Target, a bacterial ParE-like toxin domain-containing protein: MKSSTTQRFRERLAALPERIQREARESYRLFLTAPHSSSLRFKRVNRKRPYYSARVGRNYRVLGMLEDVTINWFWIGPHDEYDRLVAALN

Starting binder, an antibody Fv: VH: EVQLVQSGAEVKKPGSSVKVSCKASGGTLGLDIVSWVRQAPGQGLEWMGGIVSMFGSANYAQKFQGRVTITADESTSTAYMELSSLRSEDTAVYYCARDLFTSDERDISWGQGTLVTVSS VL: NFMLTQPHSVSESPGKTVTISCTRSSGSIGDYRVIWYQQRPGSAPTTVIYRDDERPSGVPDRFSGSIDSSSNSASLTISGLKTEDEADYYCQSYDRSSGEEVFGGGTKLTVL

Predicted starting complex, target first:
Amino acid sequence: MKSSTTQRFRERLAALPERIQREARESYRLFLTAPHSSSLRFKRVNRKRPYYSARVGRNYRVLGMLEDVTINWFWIGPHDEYDRLVAALN
Amino acid sequence: EVQLVQSGAEVKKPGSSVKVSCKASGGTLGLDIVSWVRQAPGQGLEWMGGIVSMFGSANYAQKFQGRVTITADESTSTAYMELSSLRSEDTAVYYCARDLFTSDERDISWGQGTLVTVSS
Amino acid sequence: NFMLTQPHSVSESPGKTVTISCTRSSGSIGDYRVIWYQQRPGSAPTTVIYRDDERPSGVPDRFSGSIDSSSNSASLTISGLKTEDEADYYCQSYDRSSGEEVFGGGTKLTVL
Repeated sequence: MKSSTTQRFRERLAALPERIQREARESYRLFLTAPHSSSLRFKRVNRKRPYYSARVGRNYRVLGMLEDVTINWFWIGPHDEYDRLVAALN
Repeated sequence: EVQLVQSGAEVKKPGSSVKVSCKASGGTLGLDIVSWVRQAPGQGLEWMGGIVSMFGSANYAQKFQGRVTITADESTSTAYMELSSLRSEDTAVYYCARDLFTSDERDISWGQGTLVTVSS
Repeated sequence: NFMLTQPHSVSESPGKTVTISCTRSSGSIGDYRVIWYQQRPGSAPTTVIYRDDERPSGVPDRFSGSIDSSSNSASLTISGLKTEDEADYYCQSYDRSSGEEVFGGGTKLTVL
């Protein structure tokens, strides 16, 4: 499975604390080698569209959309913001 | 800097519908959540629903389910709220509010409000 | 399916400090952000606290927010009160069970 990021994702990531940026890089490396590792909690979060989530550290999440064989990561943020976004996904 | 400009005041009869627009001037709506909030005269704030423009799907307060439709047009950076089967108790100022999830500013931007008066 | 309860009104003199409470009836206040809004008569609300204790750019540091897990409440504290602080104040938080945003009933602050 391939992985890419949007410009918006990269801008948001760069604005996060340095610790979270390191944790995101660690999760990215793990995703490339073992995407179904239990620590990532990689899962589909919407029945209608292929939106997926994964963990970054204890309290952060990422959202991506699968197109063909590539997940395009478009958002990163704390768990409570994540819950508000996925509520809108149906 | 993001500004939200809403459509003008409306006077409506009971049983009709109203559609209020909310145009953002600072780029695309993207992942930001645009909420619709109303305030009846002398009353508090009441959440009606919200939309993420990038997803194209909305979530509604149970009270308004079936009467409210919230949409967004990413090409014009405009969100819309349509409320049907209007009654006198729907007389209120209707606000749009944009949670700036994707900006470098952690804030909520509010439109100026749109007065909708429902009268016979 | 919870309520955010605020006092109906509070008053205090210029230069003093006031605290407005926002008590969550069920679920933990700490699980989701609490936003505080200021609304002057005839105007749209503006944000004074974005997330628990975070101020948006341009909000004076005399506005502060806090969370108290033991009373399951949030507080907005305004120090060095000015007459321009006379307004209605609303708290807001999220209900995960319904997917809805919930506002408190609002508090009218009078600066005497």

The site centres on a target helix carrying charged D80, E81, D83 and R84, followed by nonpolar L85, A87 and A88. Strand residues Y51, F74 and W75, loop residues R49, L89 and N90, and helical R8 and R12 extend it. At the start, the heavy chain covers the nonpolar surface and the light chain faces the charges of the central helix.

Binder residues are marked heavy or light, and all others are the target's. Numbering is sequential along each chain, with no antibody scheme. All structures and effects on binding are computed predictions, not measurements. Each candidate is compared with the parent, the best design so far.

Candidate 1, heavy A58F/F101A: predicted binding goes down. In the parent, heavy A58 only grazes A88 and N90, while heavy F101 in CDR-H3 lies against E81 and L85 and has a backbone hydrogen bond with R12. The variant has no reliable pose, so neither the added bulk nor the lost ring can be singled out.

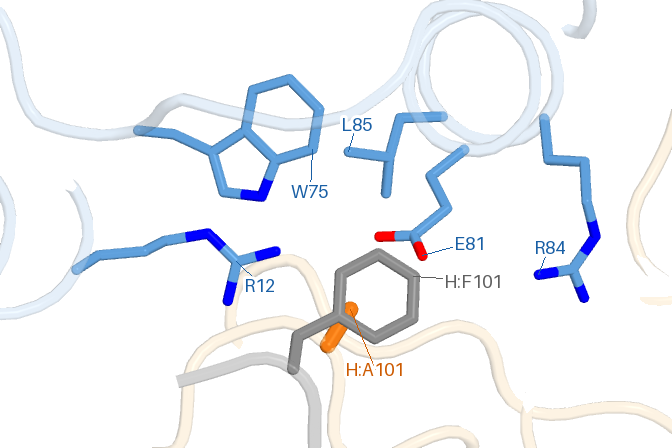
Heavy F101A near target R12, E81 and L85, with the old side chain gray, the new one orange and target residues blue. Each close-up shows one of several predicted models, with close polar atoms joined by dashes; the discussion ignores those that don't recur across predictions.

Candidate 2, heavy F55M/N59Y: the binder is expected to hold the target less tightly. Heavy F55 in CDR-H2 nestles among Y51, F74, L85 and L89, whereas heavy N59 just reaches A87. Flexible methionine may fill the hydrophobic patch less well than a ring, but the pose is uncertain and the tyrosine could also be responsible.

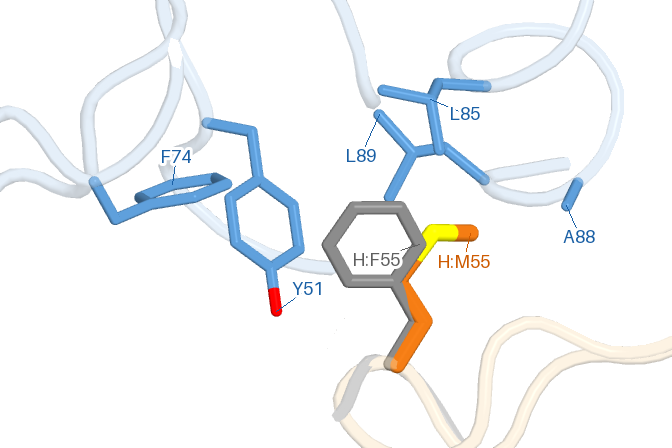
Heavy F55M, laid onto the parent's pose, with target Y51, F74, L85 and L89.

Candidate 3, heavy D104L: modelled binding trails the parent's. Heavy D104 in CDR-H3 has no lasting contact with the target here, and the variant cannot be placed with confidence. The contacts leave this drop unexplained.

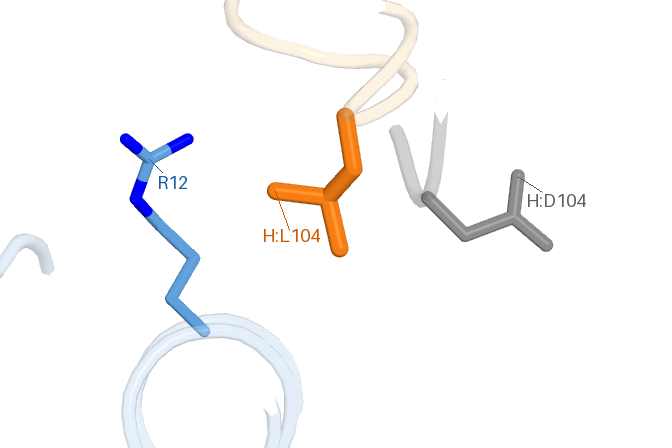
Heavy D104L with target R12.

Candidate 4, light Y94F: predicted binding rises sharply. The CDR-L3 tyrosine rests on R84; without its hydroxyl, the ring also reaches D83 and A87, suggesting a closer fit against the helix. Nearby, light R33 gains salt bridges to D80 and E81 and a backbone hydrogen bond with R84, whose like charge it no longer crowds. Heavy D99 gives up its salt bridge to R84. This candidate becomes the parent.

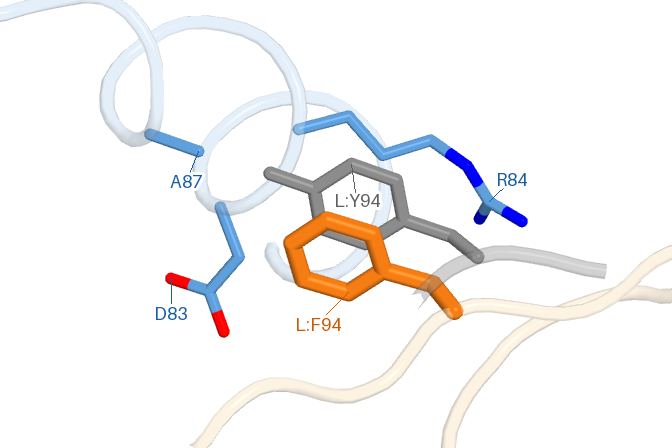
Light Y94F beside target D83, R84 and A87.

Candidate 5, heavy M54I/light R96S: computed binding goes down. Heavy M54 in CDR-H2 contacts Y51 and F74 and has backbone hydrogen bonds with R49 and Y51; the shorter, branched isoleucine only brushes R49 and Y51. Serine at light 96 loses the arginine's packing and salt bridge with D83, and heavy T102 loses its backbone hydrogen bond with R8. Either replacement could account for the decline.

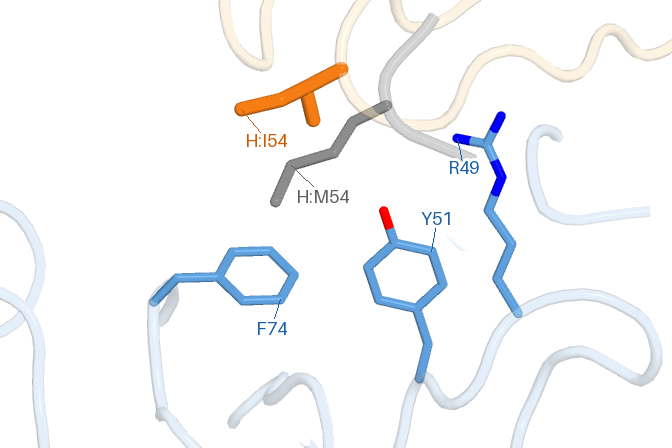
Heavy M54I with target R49, Y51 and F74.

Candidate 6, heavy L31Y/F55S: in the model, the binder appears to bind far less tightly. Heavy L31 in CDR-H1 covers F74 and W75, and heavy F55 covers Y51, L85 and L89. No dependable pose emerges. Serine probably leaves nonpolar surface bare and tyrosine may be too large, though their effects cannot be separated.

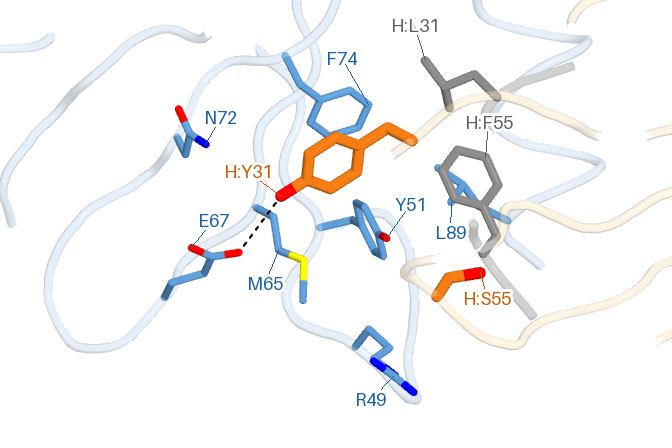
Heavy L31Y/F55S with target residues including Y51, F74 and L89.

Candidate 7, light R33S: predicted binding falls short of the parent's. Serine in CDR-L1 keeps the backbone hydrogen bonds with D80 and R84 and adds a hydrogen bond to D80. However, the salt bridges to D80 and E81 go, as do the links from heavy R106 to E81 and heavy T102 to R8. A short, neutral side chain seems a poorer match for this acidic pair.

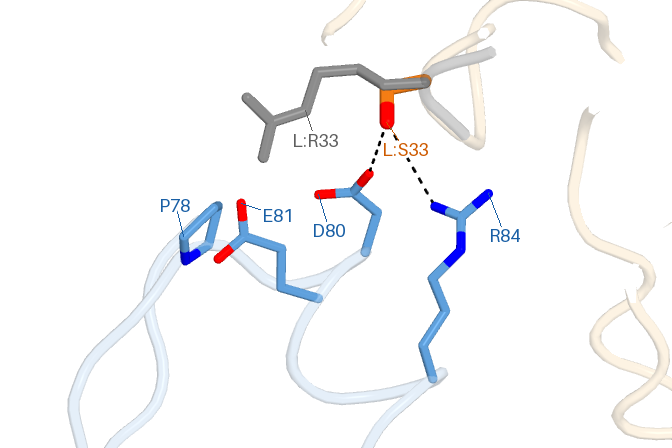
Light R33S near target D80, E81 and R84.

Candidate 8, heavy A58V: modelled binding falls steeply. The CDR-H2 alanine makes only glancing contact with A88 and N90, and the variant has no trustworthy pose. The position may lack room for a branched side chain, but the contacts do not establish that.

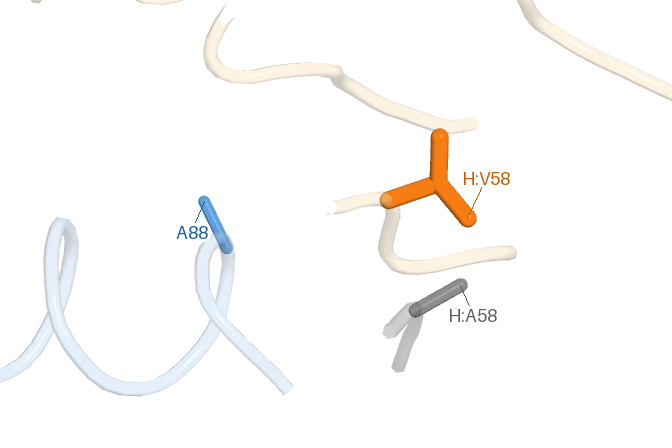
Heavy A58V beside target A88.

Candidate 9, heavy I33V: predicted binding goes far down. The CDR-H1 isoleucine presses on R84 and L85, while valine, one carbon smaller, scarcely reaches L85. Light R33 also loses its salt bridges and its backbone hydrogen bond with R84, and sits near that residue's positive charge again. The extra carbon may help seat the helix against both chains.

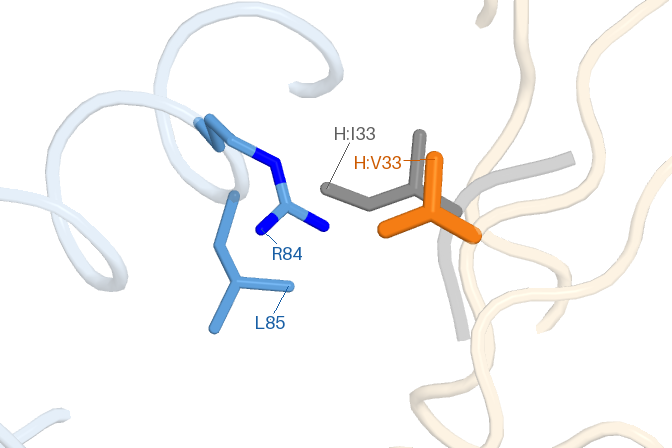
Heavy I33V with target R84 and L85.

Candidate 10, heavy F101L: the binder is predicted to bind about as tightly. Leucine keeps the contact with L85 but not with E81. Light R33 undergoes the same changes as in candidate 9, while heavy D99 regains its salt bridge to R84, so gains and losses may cancel. The ring appears dispensable, and the parent stays.

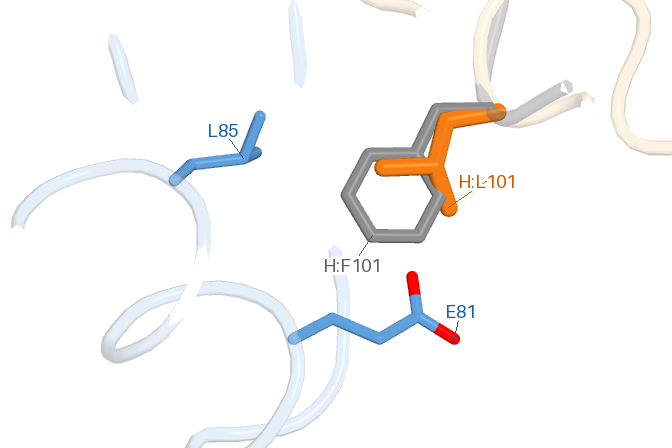
Heavy F101L with target E81 and L85.

Candidate 11, heavy F55E: computed binding lags far behind the parent's. The phenylalanine sits against Y51, L85 and L89, and the variant's placement is uncertain. Glutamate offers little nonpolar surface and its charge is costly to bury, which is the likely problem in this patch.

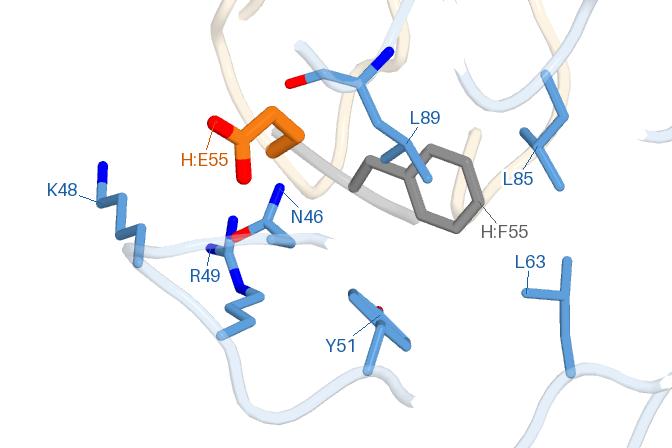
Heavy F55E among target R49, Y51, L85 and L89.

Candidate 12, heavy A58Q/light R33Q: predicted binding drops sharply. Heavy Q58, like the alanine, only skims A88 and N90. Light Q33 keeps the backbone bonds but trades the salt bridges with D80 and E81 for hydrogen bonds. Heavy R106 also loses its bridge to E81, while heavy F55 picks up F74. Weaker charge pairing would fit candidate 7, though heavy Q58 may contribute.

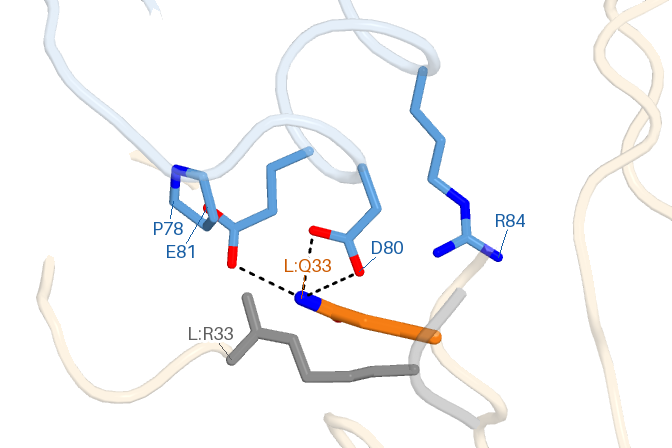
Light R33Q near target D80, E81 and R84.

Candidate 13, heavy V52W: modelled binding goes down by a wide margin. The CDR-H2 valine touches A88; tryptophan instead reaches L63, F74, L85 and L89. Heavy F55 gains F74 but loses L85 and L89, and heavy M54 loses its backbone hydrogen bond with Y51. The large ring seems to win its contacts by displacing its neighbours.

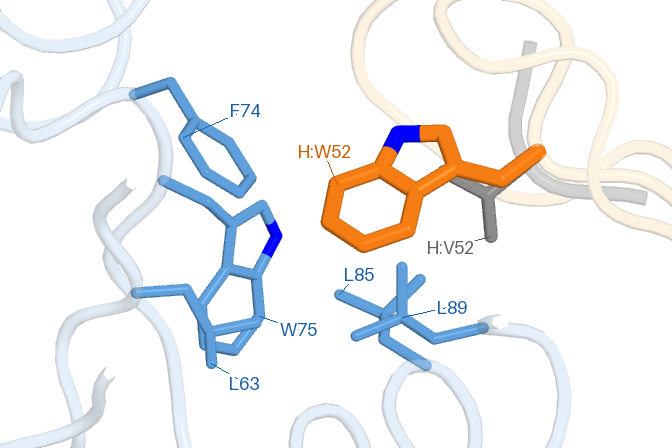
Heavy V52W, with the parent laid onto the new pose, near target L63, F74, L85 and L89.

Candidate 14, heavy D104L: the binder is expected to bind more tightly. In this parent, heavy D104 forms a salt bridge with R12. Leucine packs against that arginine instead, plausibly along its hydrocarbon stem, and light R33 loses its backbone hydrogen bond with R84. The same replacement ranks worse in candidate 3, where light Y94F is absent, so its value appears to depend on how the rest of the interface sits. This candidate becomes the parent.

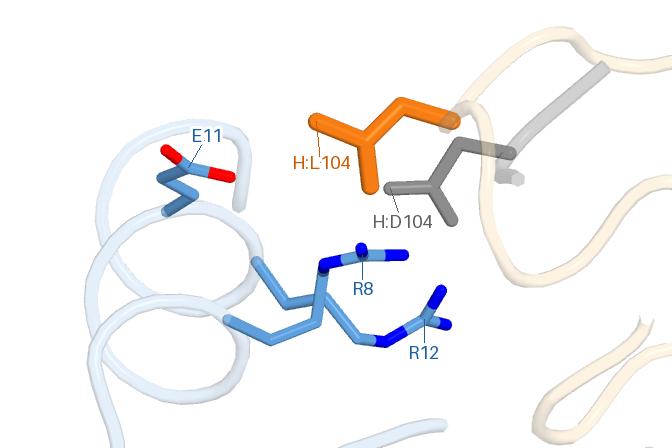
Heavy D104L with target R8, E11 and R12.

Candidate 15, heavy F101H/T102D: predicted binding surpasses the parent's. Histidine retains W75, L85 and the backbone hydrogen bond with R12, but leaves E81. Aspartate stays against R8 and exchanges the threonine's backbone hydrogen bond for a salt bridge. Heavy S57 and heavy A58 gain hydrogen bonds with N90, and heavy R106 no longer sits by the like-charged R12. Light R33 loses its packing and salt bridge with D80 and nears R84. Pairing with R8 is a plausible source of the gain, but neither replacement is tested alone. Both are carried forward.

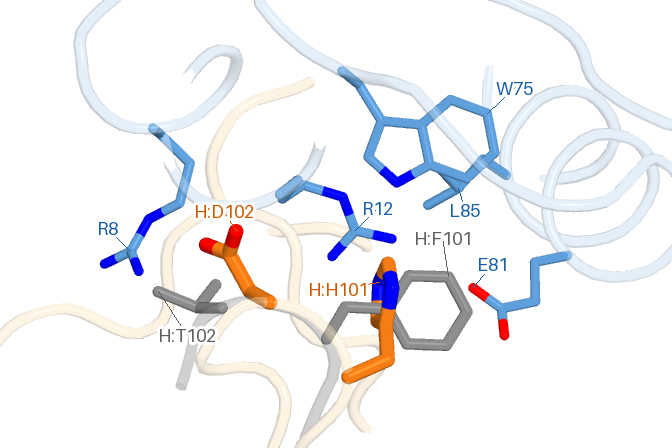
Heavy F101H/T102D with target R8, R12, W75, E81 and L85.

Candidate 15 is the best overall. It carries heavy F101H/T102D/D104L and light Y94F, has a confidently modelled interface, and is predicted to bind far better than the start.

Final sequence: VH: EVQLVQSGAEVKKPGSSVKVSCKASGGTLGLDIVSWVRQAPGQGLEWMGGIVSMFGSANYAQKFQGRVTITADESTSTAYMELSSLRSEDTAVYYCARDLHDSLERDISWGQGTLVTVSS VL: NFMLTQPHSVSESPGKTVTISCTRSSGSIGDYRVIWYQQRPGSAPTTVIYRDDERPSGVPDRFSGSIDSSSNSASLTISGLKTEDEADYYCQSFDRSSGEEVFGGGTKLTVL

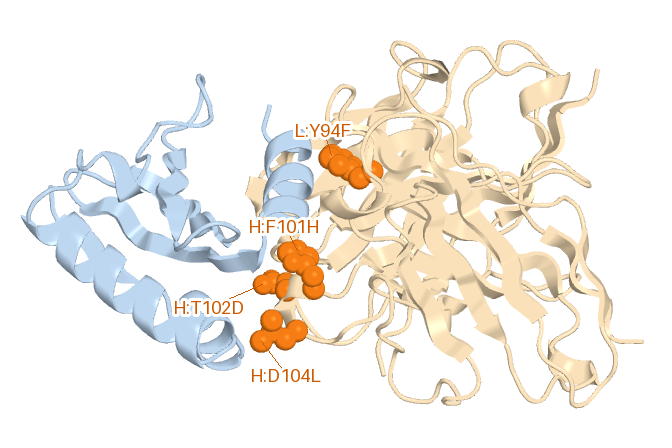
The final complex, target pale blue and binder pale orange, with side chains that differ from the start as orange spheres.

Against this target, the predictions favor closely sized hydrophobic side chains over Y51, F74, W75, L85, A88 and L89. The clearest cases are phenylalanine at heavy 55, isoleucine at heavy 33 and compact valine at heavy 52, with alanine alongside at heavy 58. Heavy L31 and heavy M54 cover the same surface, though they are varied only in paired replacements. Heavy 101 is more tolerant, with phenylalanine, leucine and histidine all reaching L85.

Along the charged helix, the predictions favor phenylalanine at light 94 and arginine at light 33. Complementary charges surround them: light R51 on D80 and E81, light R96 on D83, and light E101 on R84. With light F94 present, they also favor leucine at heavy 104 against R12, and aspartate at heavy 102 facing R8 together with histidine at heavy 101. The changes to avoid are a small polar or acidic residue at heavy 55, added bulk at heavy 52 or 58, a shorter side chain at heavy 33, and a neutral one at light 33.